# Editing a minibinder against Leptospira hypoxanthine phosphoribosyltransferase

The target was hypoxanthine phosphoribosyltransferase from Leptospira: MKALFSEERIHNRVDELGREISRDFLGKELILIGVLNGGFIFTADLCRSIAIPHEIDFIGASSYGDEKESSGKIEYTKFLKRSIKGKSVLIVEDIVDTGRTLEFLVNDLMKHQPLSLKIAALFWKKEKANPHLYVDYYGFEIGDEYLVGYGLDHAGMYRNLPYVASLEPDDSKDD

The starting minibinder was: MRRRRRPFTPDDAAIMWELQKFLRDPDLSSEDALAYAREYLEEDGTPNYDEILEMFEEALERR

All structures and binding changes described here were computed, not measured in the lab.

## Step 1: R5->F/R6->Q/A59->G

The predicted effect of R5->F/R6->Q/A59->G was negative. In the binder's opening loop, R5 had packed against target R19 and made a backbone hydrogen bond with it, while R6 only grazed it. A59, in helix 3, had rested on target L26. The variant could not be placed reliably, and no single edit could be blamed.

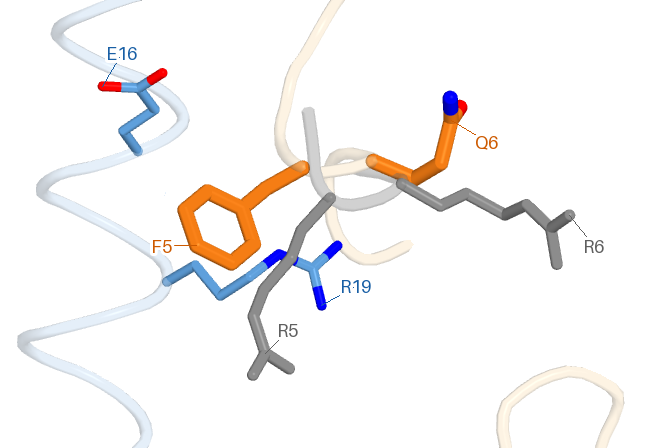
R5->F and R6->Q near target E16 and R19, with old side chains gray, new ones orange and target residues blue. Dashes in these pictures mark polar contacts in a single prediction; the discussion ignores those that don't recur across predictions.

## Step 2: L23->W

L23->W made a much poorer predicted binder. In helix 1, the leucine had lain against target L26 and G27. Tryptophan may have been too bulky for that spot, though the resulting pose was too uncertain to tell.

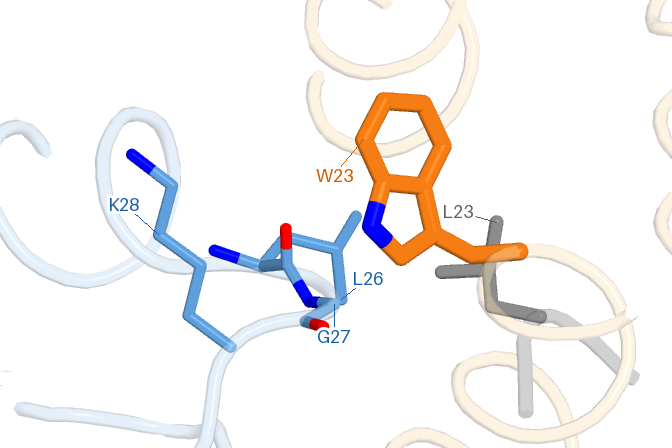
L23->W beside target L26, G27 and K28.

## Step 3: R62->P

R62->P was predicted to weaken binding. From the end of helix 3, the arginine had hydrogen-bonded to the backbone of target R23, D24 and L26. Proline cannot donate such bonds and disrupts helices, either of which might explain why no dependable pose emerged.

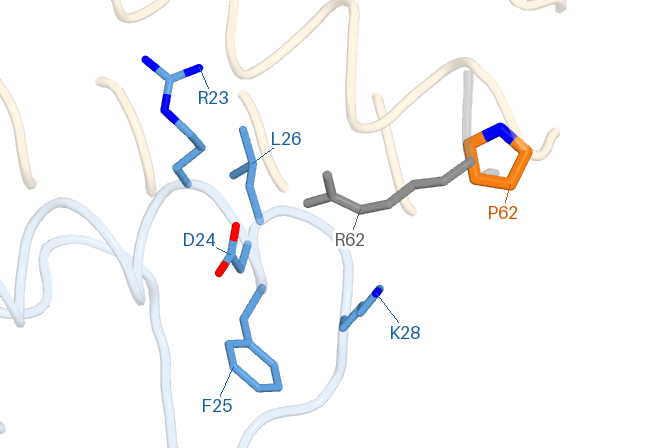
R62->P beside target R23, D24, F25, L26 and K28.

## Step 4: Q20->H

Q20->H was predicted to be helpful. Like the glutamine, this helix 1 histidine hydrogen-bonded to the backbone of target G27 and packed against G27 and P53, but it also reached K28. Binder R24 settled against target G27, while binder A13 left target A51. The flat ring may have fitted the loop better while preserving the hydrogen bond. This became the best design so far.

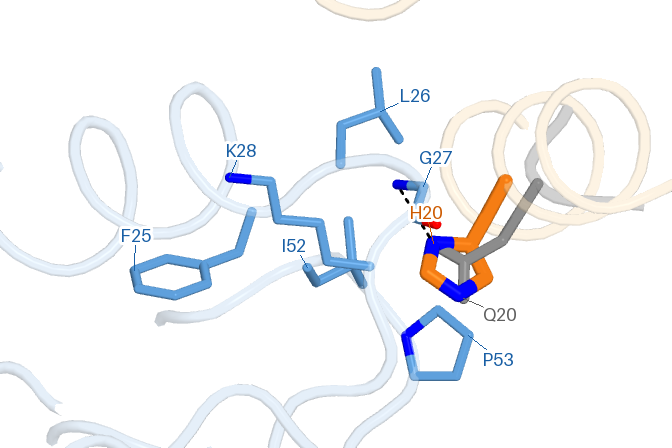
Q20->H among target F25, L26, G27, K28, I52 and P53.

## Step 5: R2->Q/R4->G/R6->G

Together, R2->Q/R4->G/R6->G were predicted to strengthen binding. In the best design so far, loop residues R2 and R4 had no stable target contact. Now Q2 brushed target E16 and G4 made a backbone hydrogen bond to it. G6 kept the backbone bond to target R19, and binder P7 came to rest on target D15. Greater flexibility and less positive charge near R19 may both have helped. All three edits were carried forward.

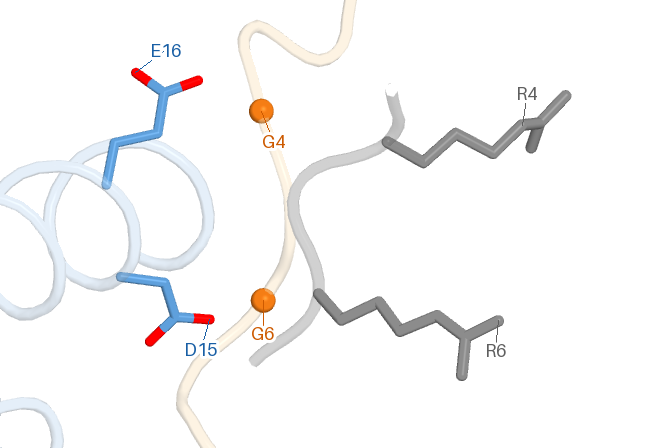
R4->G and R6->G near target D15 and E16, with the old binder laid onto the new pose.

## Step 6: G6->R

Restoring one arginine with G6->R had a negative predicted effect. The backbone bond to target R19 survived, but binder G4 lost its bond to target E16. Glycine therefore mattered here, perhaps by letting the loop bend or by avoiding repulsion from R19.

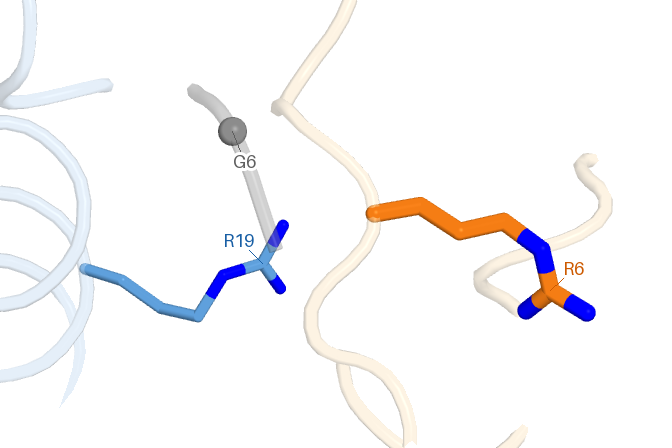
G6->R near target R19, with the old binder laid onto the new pose.

## Step 7: M16->L

M16->L gave a better predicted binder. In helix 1, methionine had touched target L26, A51 and I52, whereas leucine touched only L26. The bond from binder G4 to target E16 also disappeared, as did the packing of binder M55 on target S22. These losses did not explain the gain, though leucine, being less flexible, may have been easier to seat. The edit was kept.

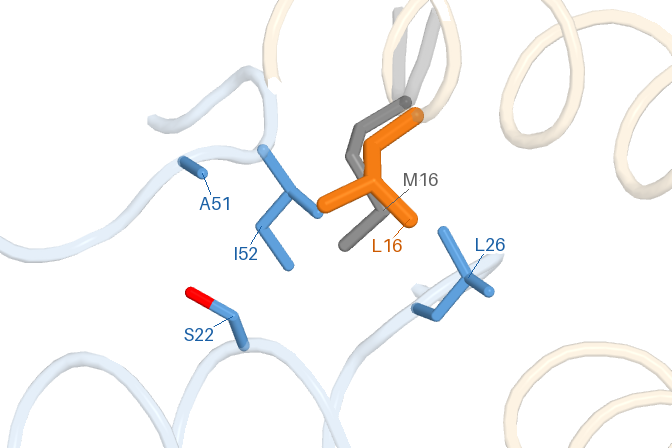
M16->L among target S22, L26, A51 and I52.

## Step 8: E51->Q

E51->Q was predicted to be very harmful. The helix 3 glutamate had formed a salt bridge with target R19, which glutamine merely skimmed. Binder F8 also lost contact with target S22, while binder M55 regained it. Because glutamine is similar in size but neutral, the missing charge was the likely cause.

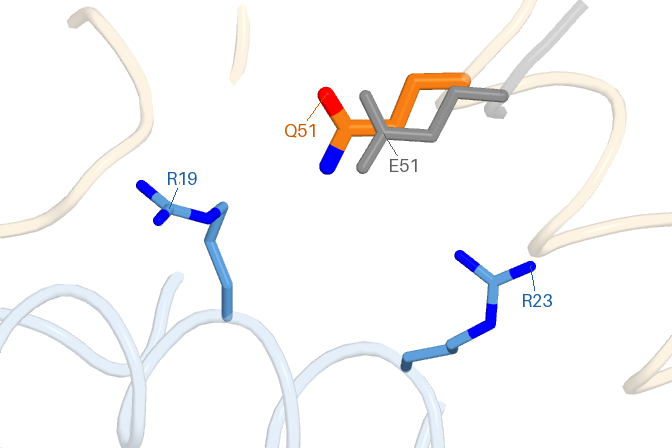
E51->Q near target R19 and R23.

## Step 9: G6->R/L16->M/H20->Q

The triple reversion G6->R/L16->M/H20->Q was predicted to weaken binding greatly. R6 and Q20 kept the contacts of the residues they replaced, but M16 traded target L26 for A51 and I52, and binder P7 left target D15. These modest shifts hardly explained so large a drop, although its direction agreed with the earlier single edits at all three positions.

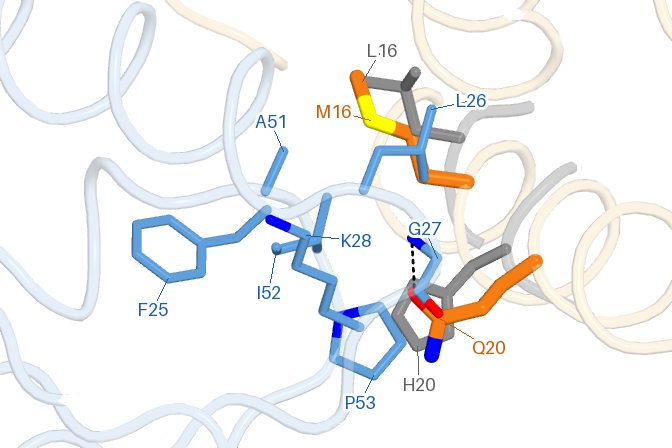
H20->Q and L16->M among target F25, L26, G27, K28, A51, I52 and P53.

## Step 10: N48->E

N48->E left predicted binding about the same. This loop asparagine had scarcely reached target R19, and glutamate formed a salt bridge with it, while binder F8 lost contact with target S22. With binder E51 already paired to R19, another acid may have had little to add. The edit was not kept.

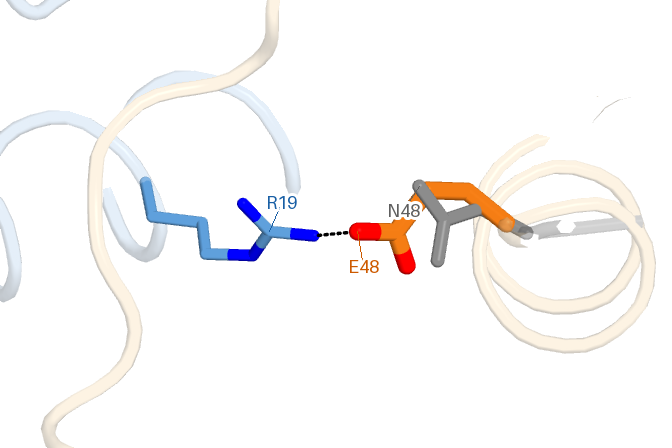
N48->E beside target R19.

## Step 11: P7->Q/E51->M/A59->G

The predicted effect of P7->Q/E51->M/A59->G was strongly negative. In the loop, Q7 gave up proline's packing on target D15 and only grazed R19. In helix 3, M51 lost the salt bridge to target R19 and G59 lost contact with target L26. Removing the charge at position 51 fitted step 8, but each edit could have contributed.

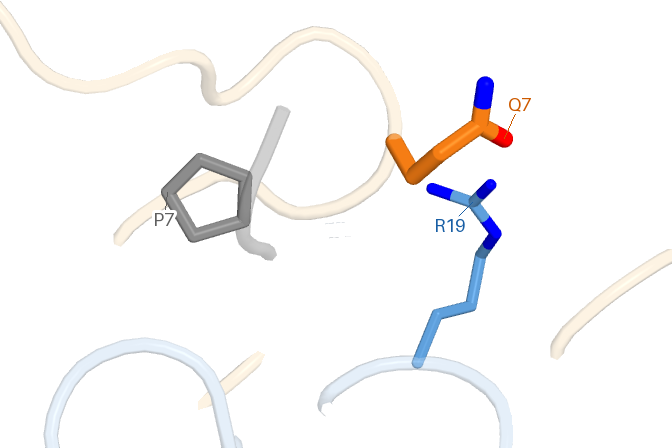
P7->Q near target R19, with the old binder laid onto the new pose.

## Step 12: R5->T

R5->T was predicted to be harmless. It removed a positive loop residue from beside target R19, and the threonine lightly touched target D15, E16 and R19. Meanwhile, binder R3 moved against target R23, so one repulsion may simply have replaced another. R5 was retained.

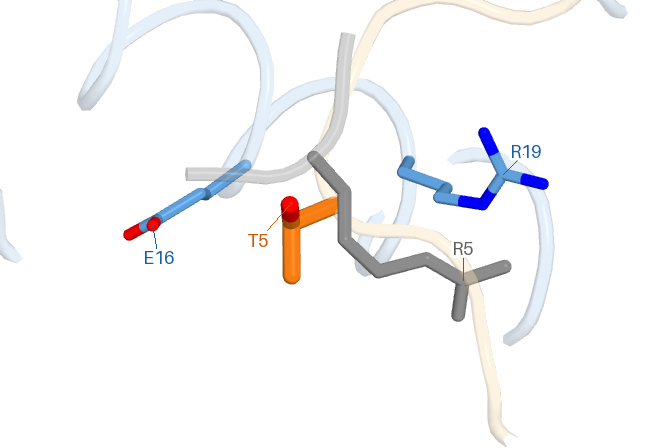
R5->T near target E16 and R19.

## Step 13: L23->I

L23->I made no appreciable difference to predicted binding. Isoleucine packed on target L26 and G27 as leucine had, although binder R24 lost a salt bridge with target E29. Taken with the tryptophan result, this suggested a site suited to medium-sized hydrophobic side chains. Leucine stayed.

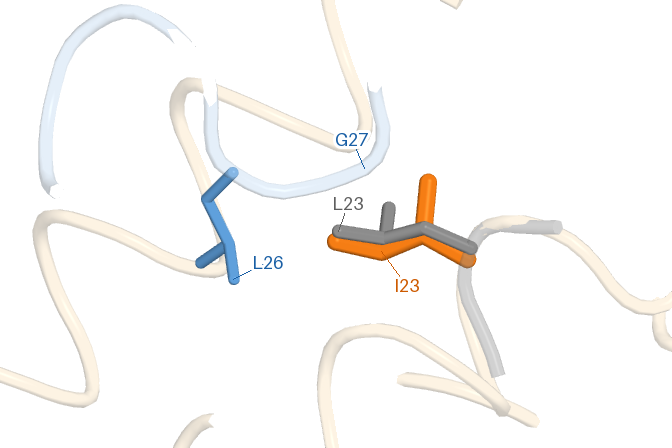
L23->I against target L26 and G27.

## Step 14: D11->E

With D11->E, the predicted effect was neutral. Neither acid made lasting contact with the target from this helix 1 position, so extra length presumably offered nothing. The edit was dropped.

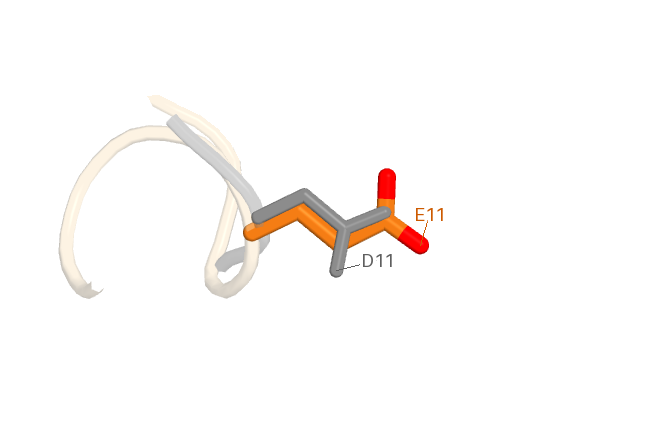
D11->E, with no target residue close enough to be drawn.

## Step 15: F8->Y/E54->M/E58->Y

F8->Y/E54->M/E58->Y produced a far poorer predicted binder. In the loop, Y8 still packed on target R19 and A51 but no longer on S22. In helix 3, M54 lost a faint contact with target R23, and Y58 lost a salt bridge to it. Binder R62 also released the backbone of target R23 and D24, and binder R24 parted from target E29. Removing acids near target R23 was a plausible cause, but no edit was tested alone.

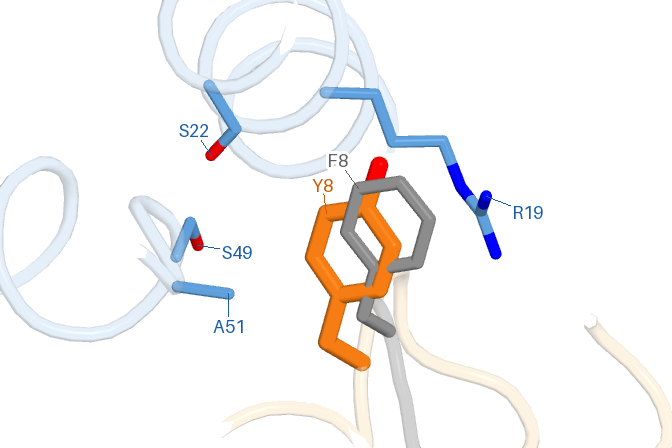
F8->Y among target R19, S22, S49 and A51.

## Step 16: W17->E/H20->Q/L23->V

The helix 1 edits W17->E/H20->Q/L23->V were predicted to be harmful. E17 still touched target P53 but lost tryptophan's packing on I52 and its hydrogen bond to the backbone of A51. Q20 lost contact with target P53, and V23 with target L26. New hydrogen bonds from binder R24 to target K28 and binder N48 to target R19 apparently could not offset the thinner packing, for which the edits may have shared responsibility.

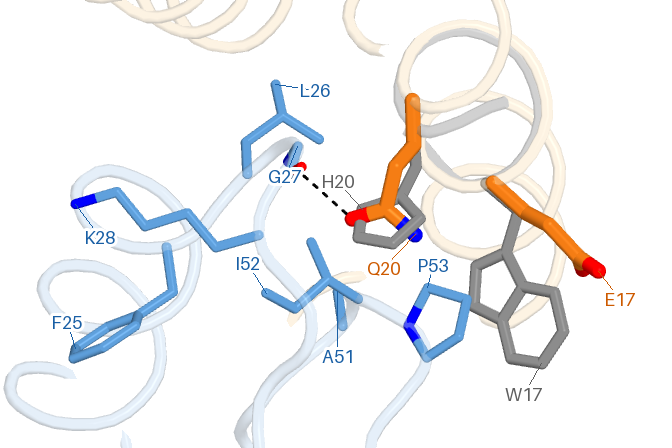
H20->Q and W17->E among target F25, L26, G27, K28, A51, I52 and P53.

## The final design: R2->Q/R4->G/R6->G/M16->L/Q20->H

The best design overall came from step 7. It was a far better predicted binder than the start, with a confidently modelled interface.

Its sequence was: MQRGRGPFTPDDAAILWELHKFLRDPDLSSEDALAYAREYLEEDGTPNYDEILEMFEEALERR

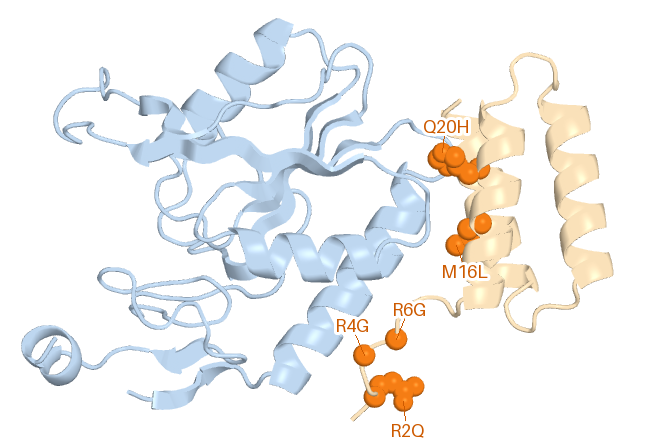
The whole final complex, with the target pale blue, the binder pale orange and side chains that differ from the start as orange spheres.

## What this target wants from a binder

The predictions favored acidic partners for the target's helical arginines. The clearest case was binder E51 opposite target R19, with less direct support for binder E58 opposite target R23. Nearby, they favored glycine over arginine at binder position 6, whose backbone bonded to R19.

Around the target's loops, they favored leucine at binder position 16 and leucine or isoleucine at 23, both against target L26. Histidine at 20 both packed against the target and bonded to the backbone of G27, while binder R62 bonded to the backbone of target R23 and D24. Binder P7, F8, W17 and A59 supplied further packing, but were only changed alongside other residues, so their individual value remained uncertain.

The predictions argued against a neutral residue at binder position 51, tryptophan at 23 and proline at 62. Nor did they reward contacts for their own sake: an added salt bridge from position 48 brought no gain, while leucine at 16 touched less of the target than methionine and still improved predicted binding.